A nanobody against a HicB family protein from Eubacteriales

A glutamate on a β-strand is the most distinctive residue of this site on a HicB family protein from Eubacteriales: three consecutive residues of the starting nanobody form hydrogen bonds with it. The site also takes in neighbouring strand and loop residues and one face of a helix. All structures and outcomes described here are computed, from predicted complexes assessed at their interface, and none is measured.

Target sequence: MKYVYPVIFTQTADCVLVDVPVLDIQTEGTDMADAISMARDSIGLKGITLEDQGLEIPKPTKDIKKESNFSSEGDSLVSFVDIDFSDYRRMIDNRTVRKNVTLPSWLNYKAEQANVNFSKILQDGLISYLGLEQHH

Starting nanobody sequence: QVQLQESGGGLVQAGGSLRLSCAGSGRTISGYNMAWFRQAPGKEREFVSSILRLSGATVYRDSVKGRFTIARDNAANAVYLQMNSLKPEDTAVYYCAALTGGGLPLYWGQGTQVTVSS

Predicted complex (target, then binder):
């Protein structure tokens, strides 16, 4: 289940827009590296979602059809992004994992007084720090 | 958590216009790509339009291009869908959604009914 999809990247002044025509995906990244990551994540997510619905994942085409949705926004290039849908599915497994952490005593006291959900705050903090708000 | 609430739906004659609003609460919506979806009775929910969080770039379903306009107002913590030249086939419940970067809806509104009569 490893595929290579053509992806249209459009550089604007502030970001890089992403268009994956075969899968009808439109997203963006803060720079080219982030845009490539967003493209791979979007492709993987779209593909496993289609599989879970019992649908066939559209195969990569030889042709880049049509202009990008973003062709007027800046300079575009076509590149290719690889994905292994089985590996992607394993990577995004949402099963919880136990982690042991240590907090300063004063912070733990304040958090307990506020009846804080430690796991939720940790998860939200990690998602924010890693720039993964797009996934969950 | 983001909570989303749509408003502005109703009954309108073909050729008419409606403006849908999607108000966010709990957290700001500025951190999300935002989208409108619609679902007619007996059909799958389908994409209508989206607006990207960084650039403000917009995407439209082909059947609504030129008739619908999505806009975001971060100060009001809201997204809008201006629907012009409405057709009976636009009749559906319209949903606002906050999306992952990959386009997966994370949060949905409750929906607002749009009915376009001949």
């Amino acid at each position: 289940m490893k595929y290579v999809y053509p992806v249209i990247f459009t550089q604007t002044a502030d970001c890089v827009l992403v268009d994956v025509p075969v899968l009808d995906i439109q997203t963006e990244g803060t720079d080219m590296a982030d845009a490539i990551s967003m493209a791979r994540d979007s492709i993987g997510l779209k593909g496993i979602t289609l599989e879970d619905q019992g649908l066939e994942i559209p195969k990569p085409t030889k042709d880049i059809k049509k202009e990008s949705n973003f062709s007027s926004e800046g300079d575009s290039l076509v590149s290719f992004v690889d994905i292994d849908f089985s590996d992607y599915r394993r990577m995004i497994d949402n099963r919880t994992v136990r982690k042991n952490v240590t907090l300063p005593s004063w912070l733990n006291y304040k958090a307990e007084q506020a009846n804080v959900n430690f796991s939720k705050i940790l998860q939200d903090g990690l998602i924010s720090y890693l720039g993964l708000e797009q996934h969950h | 958590q983001v909570q989303l609430q749509e408003s502005g739906g109703g009954l309108v004659q073909a050729g008419g216009s409606l403006r849908l609003s999607c108000a966010g609460s709990g957290r700001t919506i500025s951190g999300y790509n935002m989208a409108w979806f619609r679902q007619a009775p007996g059909k799958e929910r389908e994409f209508v339009s989206s607006i990207l969080r960084l650039s403000g770039a917009t995407v439209y379903r082909d059947s609504v291009k030129g008739r619908f306009t999505i806009a975001r107002d971060n100060a009001a913590n809201a997204v809008y869908l201006q629907m012009n030249s409405l057709k009976p086939e636009d009749t559906a419940v319209y949903y606002c959604a906050a999306l992952t970067g990959g386009g997966l809806p994370l949060y949905w509104g409750q929906g607002t009914q749009v009915t376009v009569s001949s």

Numbering is sequential along each chain and follows no antibody scheme. In the binder's CDR2, Arg53, Leu54 and Ser55 make backbone hydrogen bonds to the glutamate, target Glu28. Binder Leu52 lies against target Thr27 and Glu28, while binder Ala57 and Val59 together cover target Leu17, Gln26 and Phe70. In CDR3, the backbone of Gly101 bonds to target Thr27 and Ser42, and Leu104 rests on target Leu45. Each trial alters the best design so far, called the parent, and is compared with it.

(1) The change p.Leu106Phe, in CDR3, is predicted to be beneficial. The leucine only grazes target His136 and the phenylalanine has no steady partner, so the benefit is probably indirect. The pose shifts, bringing binder Val59 against target Asn69 and binder Leu104 against target Lys46. In exchange, binder Leu54 leaves target Gly29 and Thr30, and binder Gly101 loses its bond to target Thr27. This variant becomes the parent.

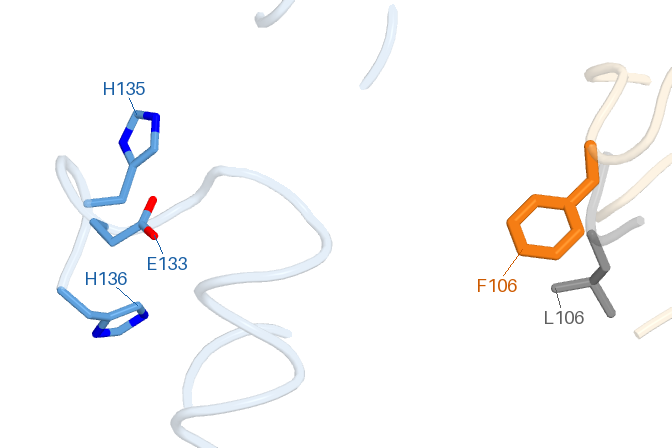
The change p.Leu106Phe, with the old side chain in gray, the new one in orange, and target Glu133, His135 and His136 in blue. Here and below, any dashes link polar atoms that lie close in one sampled model; the text follows the consensus of the predictions, so the two can differ.

(2) In CDR2, p.Leu54Arg is predicted to be advantageous. Arginine keeps the leucine's backbone hydrogen bond and packing with target Glu28 and also reaches target Thr30. A long chain with a positive tip plausibly suits this polar, acidic patch better than leucine, although no salt bridge appears. Binder Arg53 gives up its backbone bond to target Glu28, and binder Leu104 its contact with target Leu45. The change is carried forward alongside Phe106.

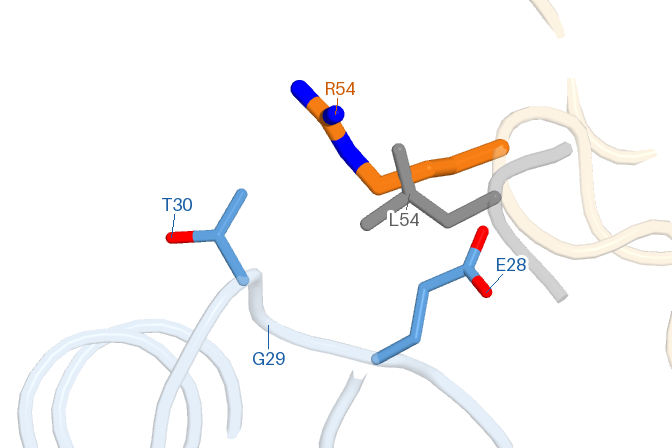
The change p.Leu54Arg beside target Glu28, Gly29 and Thr30.

(3) A strongly deleterious effect is predicted for p.Gly102Ile in CDR3. The glycine makes only glancing contact with target Ile25, Ser42, Leu45 and Lys46, whereas isoleucine presses on target Met38, Ser42 and Leu45. However, binder Gly101 loses its backbone bond to target Ser42, and binder Leu104 comes away from target Lys46. The added side chain appears to gain its contacts at the expense of the loop's fit against the helix.

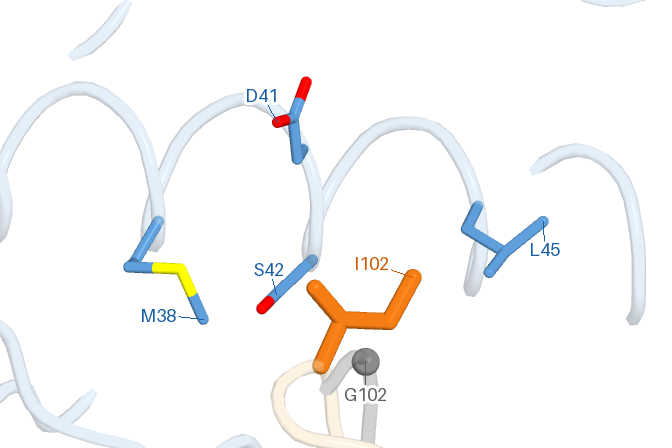
The change p.Gly102Ile with target Met38, Asp41, Ser42 and Leu45, the parent superposed on the new pose.

(4) The CDR2 change p.Leu52Arg is predicted to be severely damaging. In the parent, leucine lies across target Thr27 and Glu28; with arginine, the nanobody cannot be placed reliably on the target. There are thus no new contacts to interpret, but a longer, charged side chain may fit poorly where leucine covers the strand, even with a glutamate nearby.

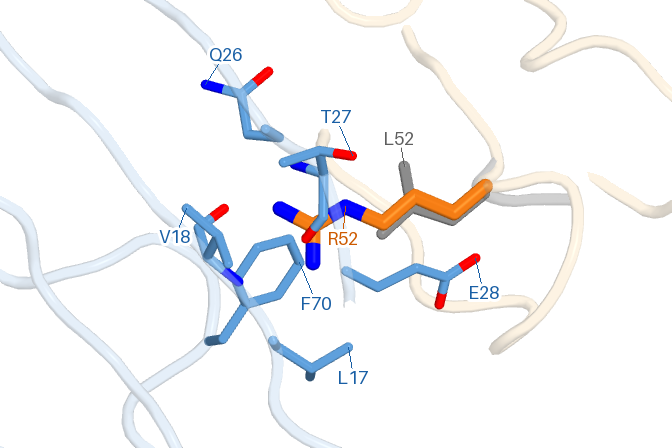
The p.Leu52Arg variant laid onto the parent's pose, with target Leu17, Val18, Gln26, Thr27, Glu28 and Phe70.

(5) Threonine in CDR3, p.Gly102Thr, is predicted to be strongly deleterious. It replaces glycine's light contacts with packing against target Asp41, Ser42 and Leu45, but the pose moves and the bond from binder Gly101 to target Ser42 is lost. Threonine is smaller and more polar than isoleucine, which suggests that hydrophobicity alone is not the difficulty.

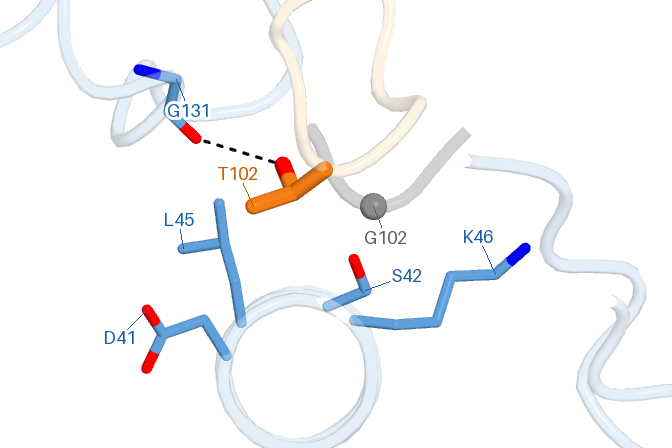
The change p.Gly102Thr near target Asp41, Ser42, Leu45, Lys46 and Gly131.

(6) For p.Gly102Ser, the predicted effect is severely damaging. Serine packs only against target Ser42, and the pose shifts. Binder Gly101 keeps its bond to that residue and even regains one to target Thr27, so lost hydrogen bonds cannot explain this result. The loop may need the close approach, or the unusual backbone angles, that glycine permits.

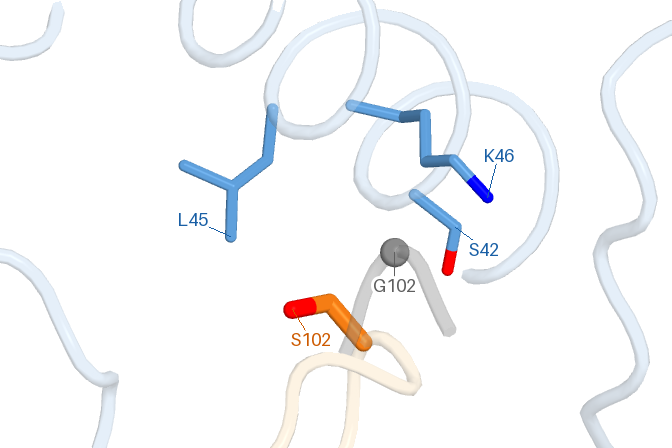
The change p.Gly102Ser with target Ser42, Leu45 and Lys46.

(7) The change p.Arg53Lys, in CDR2, is predicted to be neutral. Both residues merely brush target Glu28, and the other contacts are unaltered. One long, positively charged side chain seems able to stand in for the other at this peripheral position. The parent retains arginine.

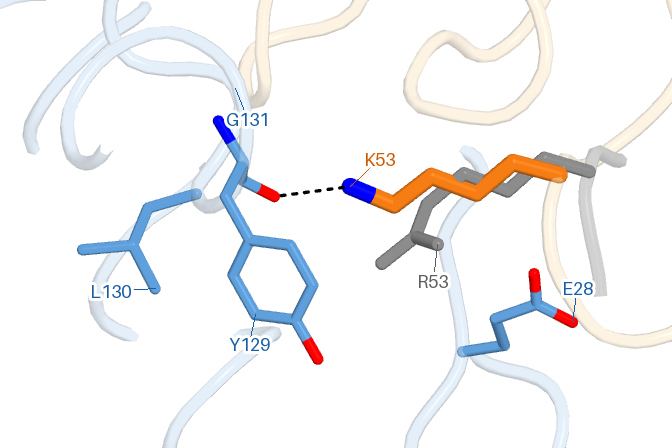
The change p.Arg53Lys with target Glu28, Tyr129, Leu130 and Gly131.

(8) Further along CDR2, p.Ser55Ile is predicted to be strongly deleterious. Serine hydrogen-bonds to target Glu28 through both its backbone and its side chain, whereas the isoleucine variant yields no dependable binding pose. Isoleucine has no hydroxyl and would set a branched hydrocarbon beside a carboxylate, probably depriving that group of a polar partner.

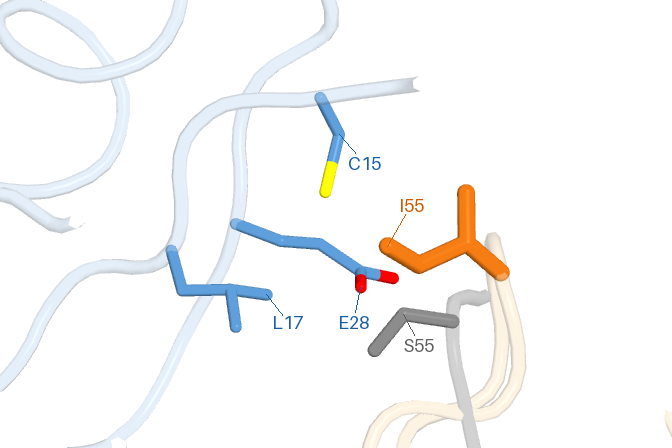
The change p.Ser55Ile beside target Cys15, Leu17 and Glu28.

(9) In CDR3, p.Leu104Gly is predicted to be severely damaging. The parent's leucine rests on target Lys46 and Thr49, about one helical turn apart, and without it the model finds no convincing arrangement of the complex. Leucine suits the aliphatic stem of lysine and the methyl group of threonine. Glycine presumably forfeits that packing and may also loosen the loop.

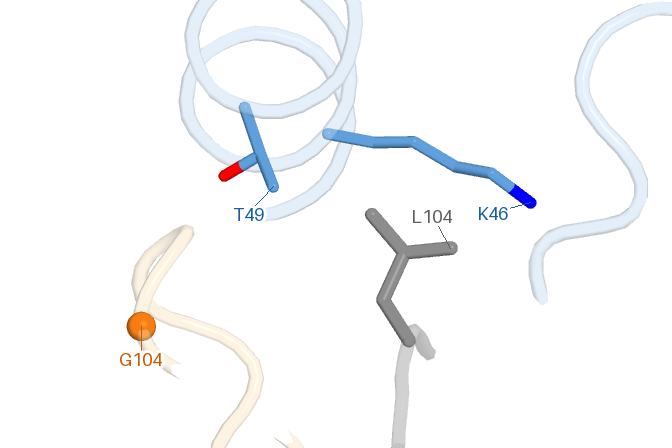
The p.Leu104Gly variant laid onto the parent's pose, with target Lys46 and Thr49.

(10) The prediction for p.Leu52Thr is strongly deleterious. Leucine's packing on target Thr27 and Glu28 gives way to a pose too uncertain to interpret. Since a short polar residue and a long charged one both fare badly here, the position probably depends on leucine's nonpolar surface and shape.

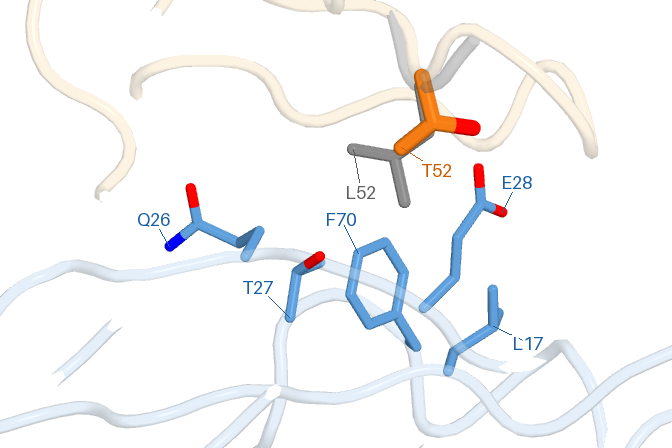
The p.Leu52Thr variant superposed on the parent's pose, with target Leu17, Gln26, Thr27, Glu28 and Phe70.

(11) An aromatic change in CDR3, p.Gly102Tyr, is predicted to be severely damaging. Unlike glycine, tyrosine packs broadly, on target Met38, Asp41, Ser42, Leu45 and Leu130, and its backbone bonds to Ser42. In the shifted pose, binder Gly101 trades target Ser42 for Thr27, binder Leu104 trades target Thr49 for Leu45, and binder Phe106 meets target Gly131. The extra contact apparently does not compensate for reseating the loop.

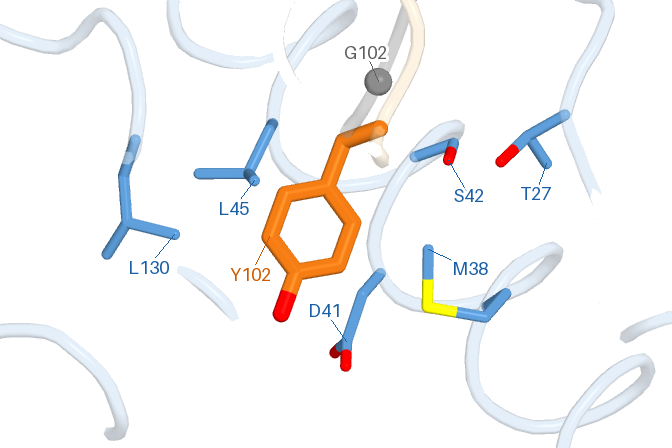
The change p.Gly102Tyr with target Thr27, Met38, Asp41, Ser42, Leu45 and Leu130, the parent superposed on the new pose.

(12) At the same position, p.Gly102Arg is predicted to be strongly deleterious. Arginine forms a salt bridge with target Asp41 and a backbone bond to target Ser42, and packs against both and against target Leu45. The pose shifts, binder Gly101 switches from target Ser42 to Thr27, and binder Leu104 picks up target Leu45. Even a complementary charge fails to help, supporting the inference that this position is best left without a side chain.

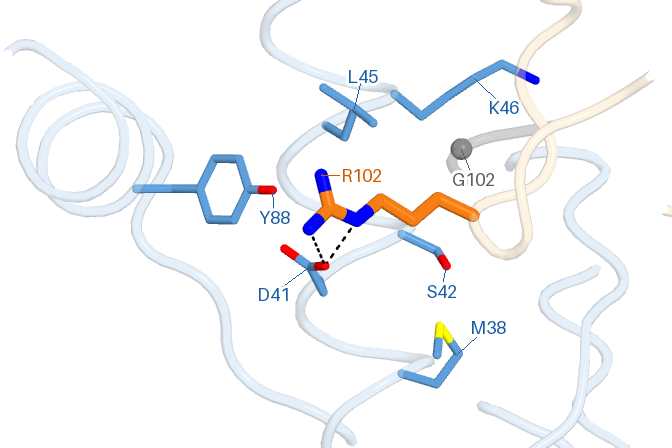
The change p.Gly102Arg among target Met38, Asp41, Ser42, Leu45, Lys46 and Tyr88.

(13) The CDR2 change p.Ser55Gly is predicted to be severely damaging. The backbone bond to target Glu28 survives, but the side-chain bond disappears and the binder shifts. Glycine adds no bulk, so crowding cannot account for both this result and that of isoleucine. The missing hydroxyl is the likelier common cause.

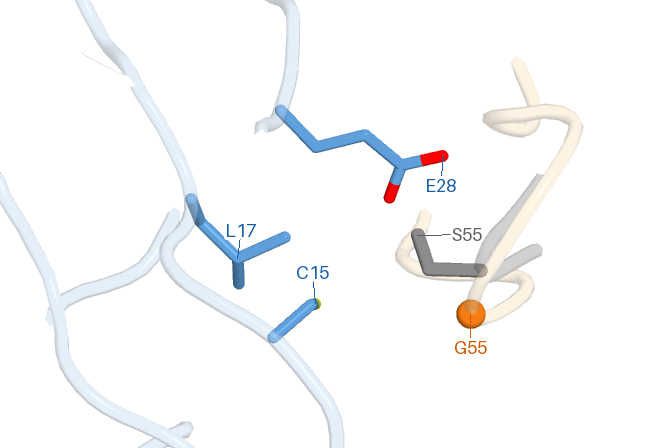
The change p.Ser55Gly with target Cys15, Leu17 and Glu28.

(14) A deleterious effect is predicted for p.Arg53Asn. Asparagine, like arginine, only skims target Glu28, so local contacts do not explain the result. In CDR3, the backbone bond to target Ser42 passes from binder Gly101 to Gly102. As lysine is tolerated at position 53, length or positive charge near the acidic strand may matter.

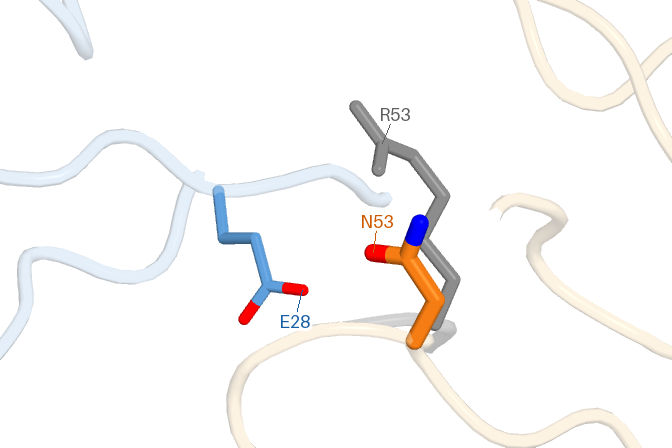
The change p.Arg53Asn beside target Glu28.

(15) In CDR1, p.Arg27Lys is predicted to be tolerated, with no clear gain or loss. Neither side chain has a lasting contact with the target, and the exchange preserves charge, which is consistent with so little effect. The change is not carried forward.

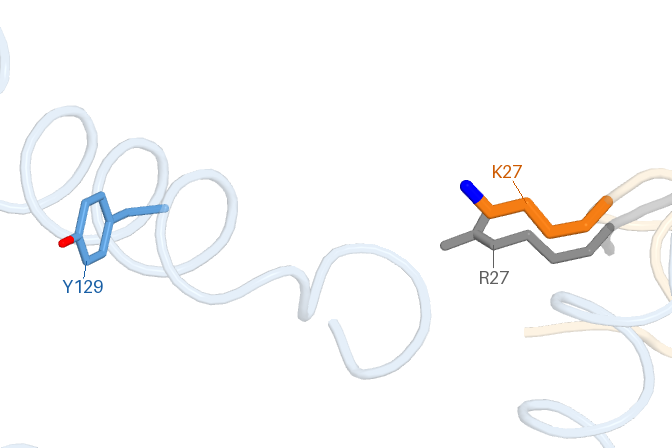
The binder change p.Arg27Lys with target Tyr129.

(16) The CDR3 change p.Thr100Asp is predicted to be beneficial. Where threonine scarcely reaches target Leu45, aspartate packs against it, engaging a helix residue that binder Leu104 left in trial 2. A carboxylate is not an obvious partner for leucine and no salt bridge appears, so the gain may reflect local fit, with the role of charge unresolved. The change is kept.

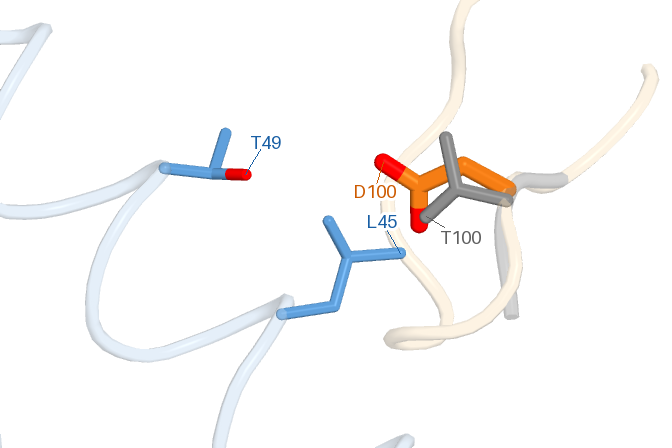
The change p.Thr100Asp with target Leu45 and Thr49.

The best design overall combines p.Leu106Phe, p.Leu54Arg and p.Thr100Asp. It is predicted to be far better than the starting nanobody, and its interface is modelled with confidence.

Final nanobody sequence: QVQLQESGGGLVQAGGSLRLSCAGSGRTISGYNMAWFRQAPGKEREFVSSILRRSGATVYRDSVKGRFTIARDNAANAVYLQMNSLKPEDTAVYYCAALDGGGLPFYWGQGTQVTVSS

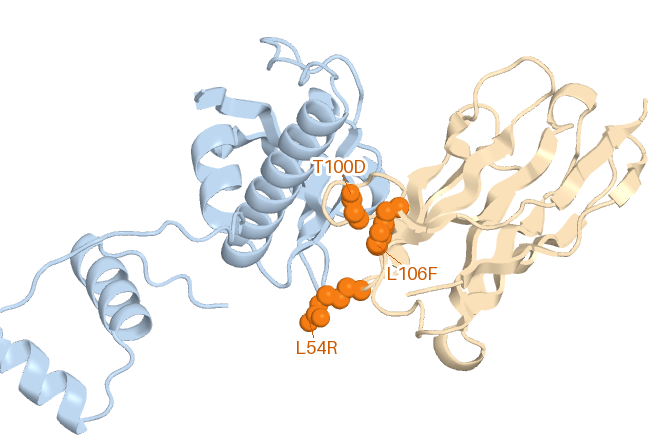
The final complex, with the target in pale blue, the binder in pale orange and the side chains that differ from the start as orange spheres.

The predictions favor a binder that holds the target's strand with CDR2 and its helix with CDR3. On the strand, they favor nonpolar Leu52 over target Gln26, Thr27 and Glu28, and the small hydroxyl side chain of Ser55 bonded to target Glu28. Binder position 54 does better with arginine than leucine, reaching target Thr30, and position 53 suits a long basic residue. Binder Ala57 and Val59 provide small nonpolar contacts around target Phe70, although no trial tests them.

On the helix, the favored arrangement has binder Asp100 against target Leu45, the backbone of binder Gly101 bonded to target Ser42, and binder Leu104 on target Lys46 and Thr49, with binder Phe106 apparently helping indirectly. The predictions argue against polar or charged replacements for Leu52, against removing the hydroxyl of Ser55 or the side chain of Leu104, and against replacing Gly102, where every side chain tried is strongly deleterious however attractive its new contacts look.